Student: The target is a DUF2442 domain-containing protein from Rhodospirillales: MNLFEITAAVAHPDHTVTITWTDGMIGVVDFLPIIDRGGWFTPLRDGDYFAATMVVLPGGAGVTWPEEIDYSADFLRLVAFPDGLPG

The starting binder is an antibody Fv: VH: QVQLVQSGAEVKKPGASVKVSCKAFGYTSILSSTHWVRQAPGQGLEWVGWINRVRGKANYAQKFQGRVTMTRDTSISTAYMELSRLRSDDTAVYYCARENMGDGAMVIWGQGTMVTVSS VL: DIQMTQSPSSVSASVGDRVTIACRASESIDYNVNWYQQRPGKAPQLLIYAASTLYSGVPSRFSGSGSGTDFTLTINSLQPEDFATYYCQQDYTKSGTFGGGTKLEIK

Predicted complex (target, then binder):
Amino acid sequence: MNLFEITAAVAHPDHTVTITWTDGMIGVVDFLPIIDRGGWFTPLRDGDYFAATMVVLPGGAGVTWPEEIDYSADFLRLVAFPDGLPG
Amino acid sequence: QVQLVQSGAEVKKPGASVKVSCKAFGYTSILSSTHWVRQAPGQGLEWVGWINRVRGKANYAQKFQGRVTMTRDTSISTAYMELSRLRSDDTAVYYCARENMGDGAMVIWGQGTMVTVSS
Amino acid sequence: DIQMTQSPSSVSASVGDRVTIACRASESIDYNVNWYQQRPGKAPQLLIYAASTLYSGVPSRFSGSGSGTDFTLTINSLQPEDFATYYCQQDYTKSGTFGGGTKLEIK
């Protein structure tokens, strides 16, 4: 179970994802550094493909792409807000 | 800081099974995917498999297909690797390791679990 | 499967020396090579990822280079703590294949 769930996420052709969590916080995660590593991330280098194929997992548990590239809502929250969680 | 703490050493007979645990500590990063890597005495590193934290899906090296099962319990931040039908050449230190950003670079390693298979 | 071949399997060197370790992939893997150091009795530690990027806290005397099939790890001005075994690993596929290792010994 995640501490935070995703209520909305939008992937953009510049390889960023804008995420809203259940507590109303909005953050942006930049995926370009990982995608630049290549390998099994290579299909995501196409920005239109990256933006068009991302899906929010059931219950807002995370995001996923068809290549089985998954990130949890909590991990994304930490990346977006590295100074920690509210409260 | 994130730490990975593995279960203690095991001594097994051929044909038995072993289940090694790997508990992650650290409140916000404990739920990343887990790799398993083994090292026989005096030998190099051998990738065993990987379990995806989000979906719970595992991918195994072909050599271990049918003998290894990787699972996780997210409620206690613990990953498991079970290896069945043990043989003497399965004697090794088994490491769990965690990747940072969903890539294949293993940044945090457990202390290792020695598994000895002898008759 | 992608095979990773390291050379040499061992090397003897002195403190202050420059050492280069090679890793070759059986097919092109872009920049998808990671390098690890393993001291005796210890778990491996990541040194370099994405062929040339130093992991946080790794001394600048370590460097990586290469792309495609041929990769190198270079250690400038060896220190006593650098005597260890070094492994390359590909992460181009989900299988994470390691090279055979290179043992760096004091001369």
């Amino acid at each position: 179970m995640n501490l935070f769930e995703i209520t909305a996420a939008v992937a953009h052709p510049d390889h960023t994802v804008t995420i809203t969590w259940t507590d109303g916080m909005i953050g942006v995660v930049d995926f370009l550094p990982i995608i630049d590593r290549g390998g099994w991330f290579t299909p995501l280098r196409d920005g239109d493909y990256f933006a068009a194929t991302m899906v929010v997992l059931p219950g807002g548990a995370g995001v996923t792409w068809p290549e089985e590239i998954d990130y949890s809502a909590d991990f994304l929250r930490l990346v977006a807000f590295p100074d920690g969680l509210p409260g | 800081q994130v730490q990975l703490v593995q279960s203690g050493a095991e001594v097994k007979k051929p044909g038995a099974s072993v289940k090694v645990s790997c508990k992650a500590f650290g409140y916000t990063s404990i739920l990343s995917s887990t790799h398993w890597v083994r090292q026989a005495p005096g030998q190099g590193l051998e990738w065993v498999g990987w379990i995806n934290r989000v979906r719970g899906k595992a991918n195994y090296a072909q050599k271990f297909q049918g003998r290894v099962t990787m699972t996780r319990d997210t409620s206690i931040s613990t990953a498991y690797m079970e290896l069945s039908r043990l043989r003497s050449d399965d004697t090794a230190v088994y490491y769990c390791a965690r990747e940072n950003m969903g890539d294949g670079a293993m940044v945090i390693w457990g202390q290792g679990t020695m598994v000895t298979v002898s008759s | 499967d992608i095979q990773m071949t390291q050379s040499p399997s061992s090397v003897s060197a002195s403190v202050g020396d420059r050492v280069t370790i090679a890793c070759r992939a059986s097919e092109s893997i872009d920049y998808n090579v990671n390098w690890y150091q393993q001291r005796p009795g210890k778990a491996p530690q990541l040194l370099i990822y994405a062929a040339s990027t130093l992991y946080s806290g790794v001394p600048s005397r370590f460097s990586g280079s290469g792309s495609g099939t041929d990769f190198t790890l270079t250690i400038n001005s060896l220190q006593p703590e650098d005597f260890a075994t070094y492994y390359c690993q590909q992460d181009y596929t989900k299988s994470g294949t390691f090279g055979g290792g290179t043992k760096l010994e004091i001369k």

How does it sit?

Tutor: All structures and binding changes here are computed predictions, unconfirmed by measurement. Numbering is sequential along each chain.

Heavy-chain N52, V54, R55 and K57 gather along the target strand from E68 to S72. Heavy-chain M101 rests against target I34 and F75, while heavy-chain D103 pairs with target R37. Light-chain Y92 and K94 meet the target loop at G39 and W40.

Student: Light-chain D91 only grazes target W40. What does D91I do?

Tutor: It is predicted to be neutral, so the parent sequence, our best so far, stays. Isoleucine also just grazes the tryptophan, apparently gaining little from being hydrophobic.

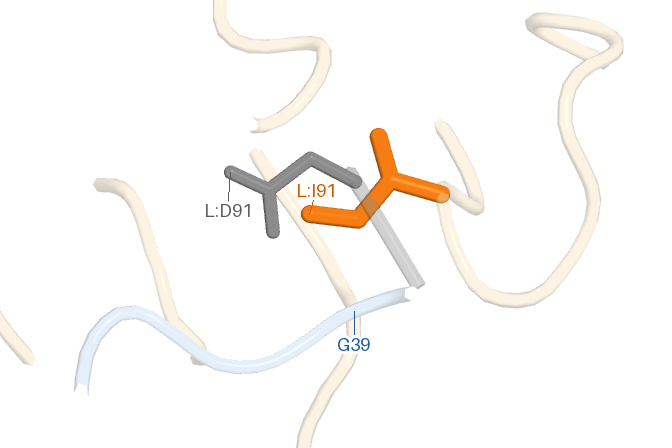
Light-chain D91I near target G39, with the old side chain gray, the new one orange and the target blue. Here and below, any dashes link polar atoms that lie close in one sampled model; the discussion ignores those that don't recur across predictions.

Student: Heavy-chain N100 brushes target F75. How about N100D?

Tutor: This mutant ranks higher and becomes the parent sequence. Aspartate makes the same faint contact. Elsewhere, light-chain Y31 gains a hydrogen bond to the target D36 backbone, and light-chain K94 loses its salt bridge to target E68. These contacts don't clearly explain the gain.

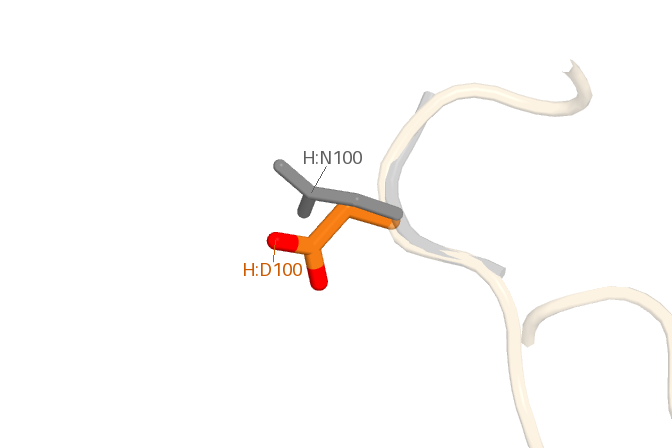
Heavy-chain N100D, with no target residue close enough to draw.

Student: Heavy-chain K57 lies against target E68 in a salt bridge. And K57R?

Tutor: Predicted affinity is about the same, so lysine stays. Arginine preserves both packing and salt bridge, suggesting that either positive side chain serves.

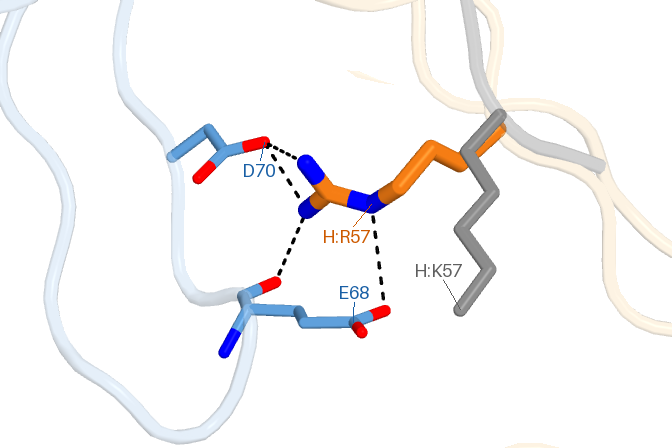
Heavy-chain K57R with target E68 and D70.

Student: What of heavy-chain I30F, where isoleucine skims target D74, F75 and L85?

Tutor: It is predicted to be harmless, but isn't kept. The ring settles against target L3 and D74, although that packing seems to bring no net advantage.

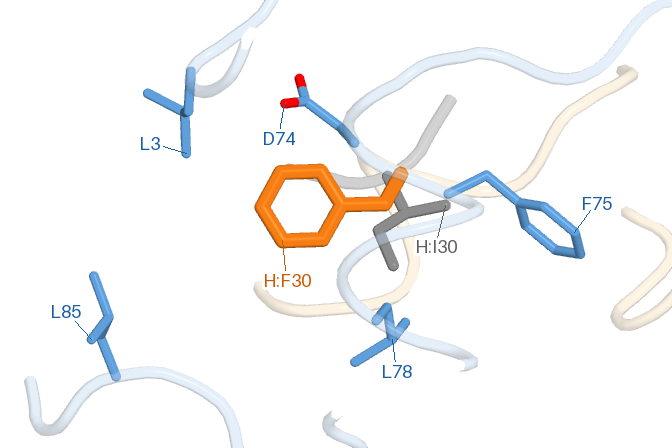
Heavy-chain I30F among target L3, D74, F75, L78 and L85.

Student: Back at light-chain D91, on the fringe of target W40, how does D91F fare?

Tutor: It ranks level with the parent sequence, which stands. Even phenylalanine hardly reaches the tryptophan, and light-chain Y31 and N32 lose hydrogen bonds to the target backbone. Neither hydrophobic replacement appears to find useful packing.

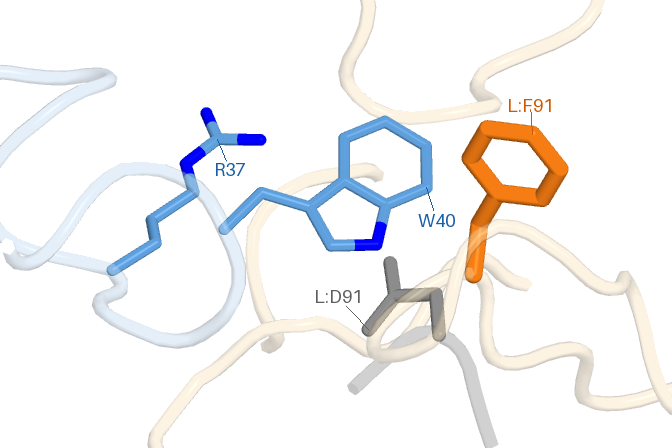
Light-chain D91F with target R37 and W40.

Student: Heavy-chain V54 contacts target D70, Y71 and S72, and heavy-chain K57 pairs with target E68. What about V54F/K57R?

Tutor: Predicted affinity is higher, and both substitutions are carried forward. Phenylalanine lies against target L57, D70 and S72, while arginine keeps the salt bridge. Heavy-chain Y27 also engages target L3 and D74. Since heavy-chain K57R alone ranks level, the ring probably drives the gain, perhaps by reaching the hydrophobic leucine.

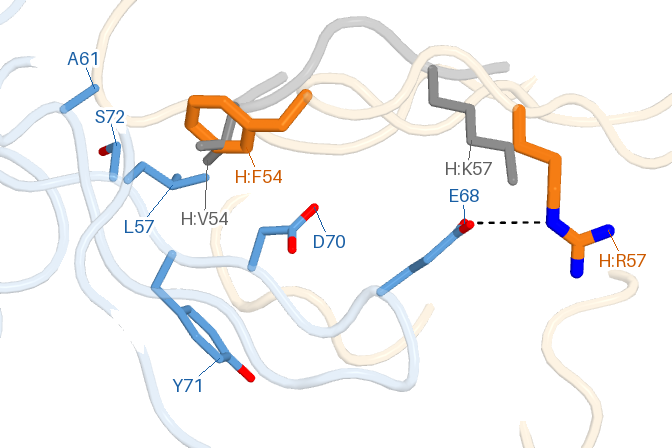
Heavy-chain V54F/K57R with target L57, A61, E68, D70, Y71 and S72.

Student: Heavy-chain G102 lightly touches target F41 and Y71. What happens with G102R?

Tutor: That is predicted to be deleterious, so glycine remains. The arginine ends up near target R37, where like charges probably repel, and heavy-chain S29, I30 and D100 lose packing.

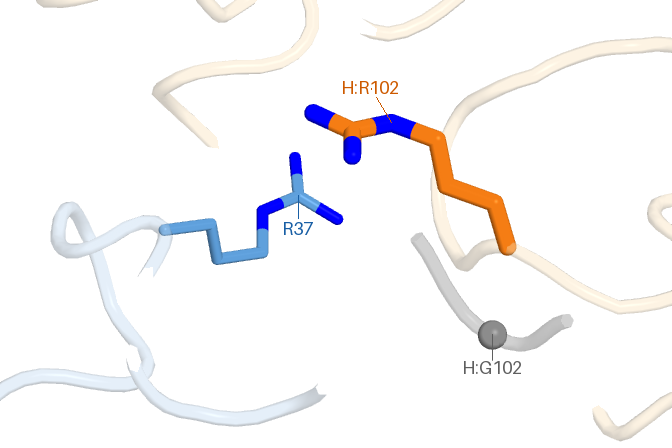
Heavy-chain G102R near target R37, with the old binder laid onto the new pose.

Student: Heavy-chain R53 now makes only a glancing contact with target S72. And R53S?

Tutor: The mutant ranks lower and is dropped. Serine has no stable target contact, the binder shifts, and heavy-chain S29 loses contacts with target N2, S72 and D74. The arginine may help position the loops despite touching so little.

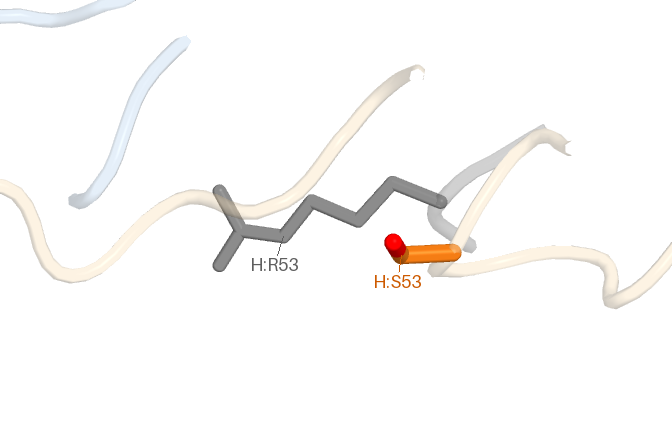
Heavy-chain R53S, with the old binder overlaid on the new pose and no target residue near enough to draw.

Student: Light-chain D30 brushes target R37 and G38. How does D30I compare?

Tutor: Predicted affinity is lower, so aspartate stays. Isoleucine brushes the same residues, but light-chain N32 loses its hydrogen bond to the target R37 backbone. A negative charge plausibly suits that arginine's surroundings better.

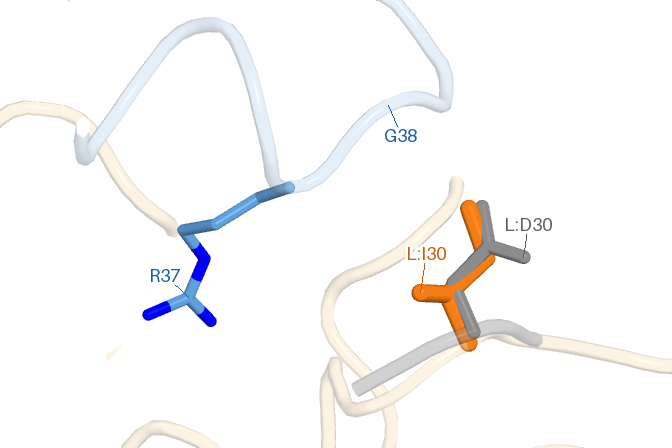
Light-chain D30I beside target R37 and G38.

Student: Light-chain K94 leans on target W40. What does K94R do?

Tutor: It is predicted to be beneficial and joins the parent sequence. Arginine keeps that packing, hydrogen-bonds to the target E67 backbone and forms a salt bridge with target E68. Its broad, charged tip may reach both partners more easily than lysine's.

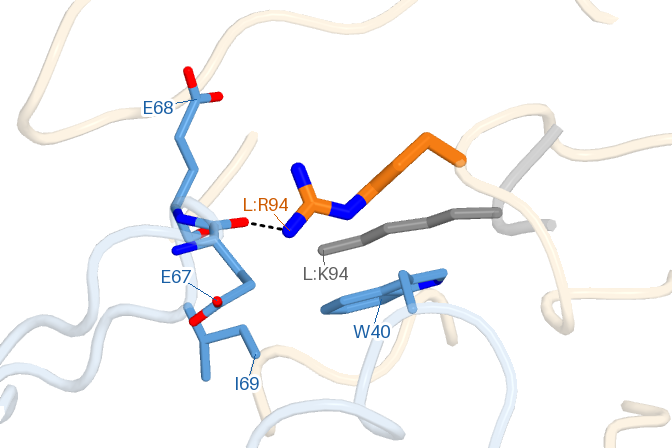
Light-chain K94R with target W40, E67, E68 and I69.

Student: Heavy-chain F54 covers target L57, D70 and S72. What if F54V restores the valine?

Tutor: Predicted affinity is far lower, and phenylalanine is retained. Valine contacts target D70, Y71 and S72 but misses L57, and heavy-chain Y27 loses its hold on target L3 and D74. This isolates the ring's contribution, which may combine direct packing with support for the neighboring loop.

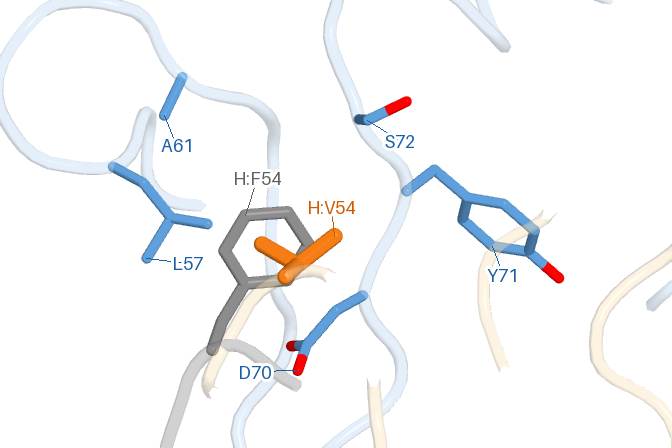
Heavy-chain F54V with target L57, A61, D70, Y71 and S72.

Student: Heavy-chain S32 has no consistent target contact, and heavy-chain G104 grazes target W40. How about S32P/G104L?

Tutor: The pair ranks far lower and is discarded. Proline skims target D70, leucine presses against target W40 and F41, and heavy-chain Y27 again loses its contacts with target L3 and D74. Either proline's rigidity or leucine's bulk could disturb the fit; this mutant cannot separate them.

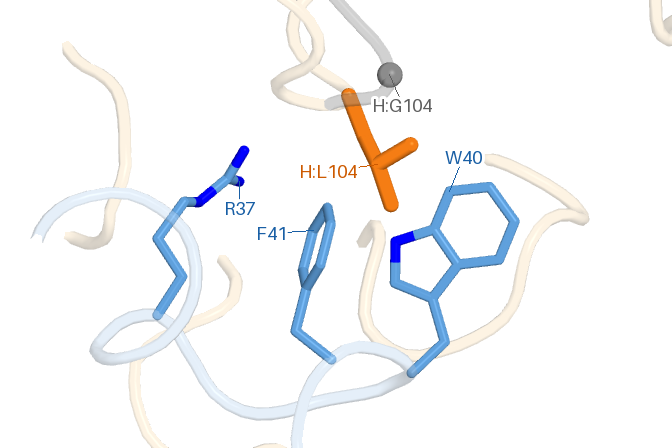
Heavy-chain G104L in the double mutant, with target R37, W40 and F41.

Student: And heavy-chain G104L alone, replacing that glycine by target W40?

Tutor: It is predicted to be harmful, though less so than the pair, and isn't kept. Leucine meets target R37 and F41, while heavy-chain M101 loses its backbone hydrogen bond to target Y71. Bulk here probably displaces the loop, and the proline seems to add a further cost in the pair.

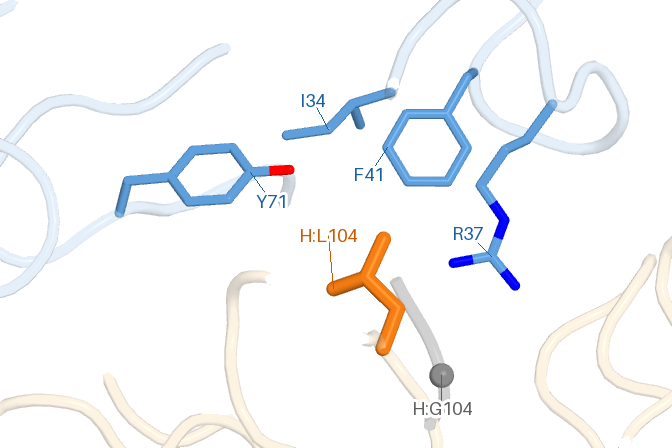
Heavy-chain G104L with target I34, R37, F41 and Y71.

Student: Heavy-chain D103 sits against target I34 and forms a salt bridge with target R37. What about D103L?

Tutor: The substitution is predicted to be neutral, leaving the parent sequence unchanged. Leucine scarcely reaches target R37, and the salt bridge goes. Heavy-chain M101 gains packing against target Y71 and S72, which may compensate.

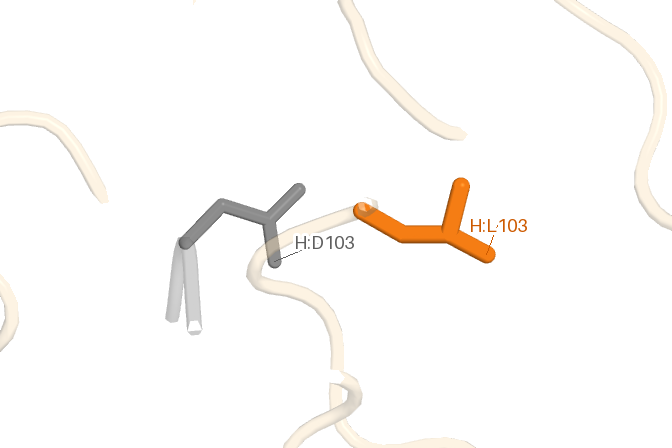
Heavy-chain D103L, with the old binder superimposed on the new pose and no target residue within drawing range.

Student: Light-chain Y31 rests on target R37 and hydrogen-bonds to the target D36 backbone. How does Y31N fare?

Tutor: It ranks about the same, so tyrosine stays. Asparagine keeps only a faint touch on target R37, and light-chain R94 loses its salt bridge to target E68. Those contacts appear dispensable here, so that bridge may not be the whole reason light-chain R94 is favored.

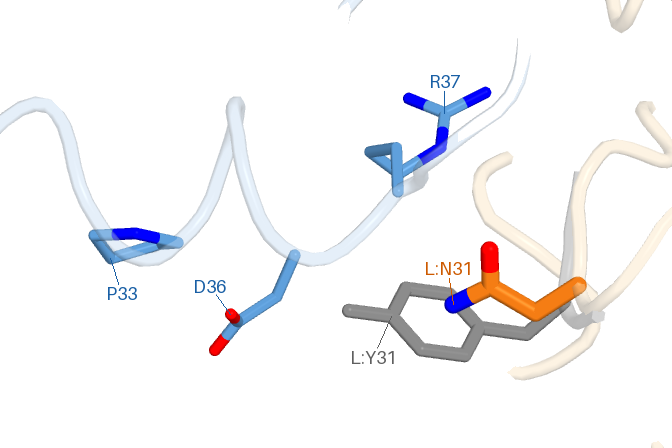
Light-chain Y31N with target P33, D36 and R37.

Student: Which design ranks highest overall?

Tutor: The one carrying heavy-chain V54F/K57R/N100D and light-chain K94R. It ranks far higher than the start, with moderate confidence in its predicted interface.

Its sequence is: VH: QVQLVQSGAEVKKPGASVKVSCKAFGYTSILSSTHWVRQAPGQGLEWVGWINRFRGRANYAQKFQGRVTMTRDTSISTAYMELSRLRSDDTAVYYCAREDMGDGAMVIWGQGTMVTVSS VL: DIQMTQSPSSVSASVGDRVTIACRASESIDYNVNWYQQRPGKAPQLLIYAASTLYSGVPSRFSGSGSGTDFTLTINSLQPEDFATYYCQQDYTRSGTFGGGTKLEIK

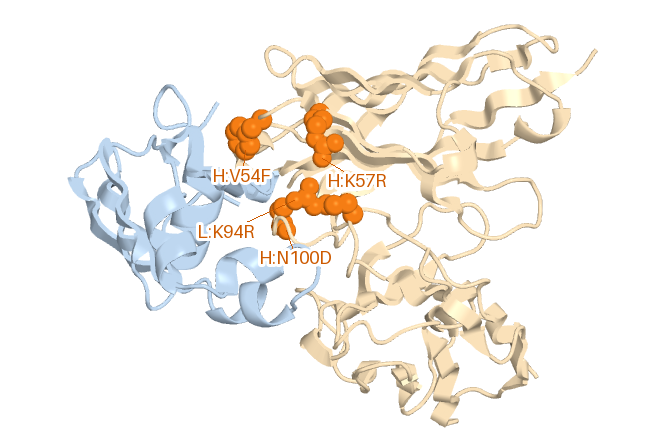
The whole complex, with the target pale blue, the binder pale orange and the side chains that differ from the start as orange spheres.

Student: So what does this target want from a binder?

Tutor: Most clearly, the predictions favor phenylalanine over valine at heavy-chain 54, reaching target L57. Positive side chains face the acidic stretch around target E68: lysine or arginine at heavy-chain 57, and preferably arginine at light-chain 94, which also lies against target W40. Aspartate is favored at light-chain 30, near target R37, and, for unclear reasons, at heavy-chain 100.

The modelled interface also rests on heavy-chain Y27 and S29 at target D74, heavy-chain N52 and R55 along the target strands, and heavy-chain M101 at target F75, though no substitution tests them. Heavy-chain 30 and 103 and light-chain 31 and 91 tolerate the replacements tried.

The predictions argue against arginine at heavy-chain 102, beside target R37, and against bulk at heavy-chain 104; glycine is favored at both. They also argue against trimming heavy-chain R53 to serine, however little it seems to touch.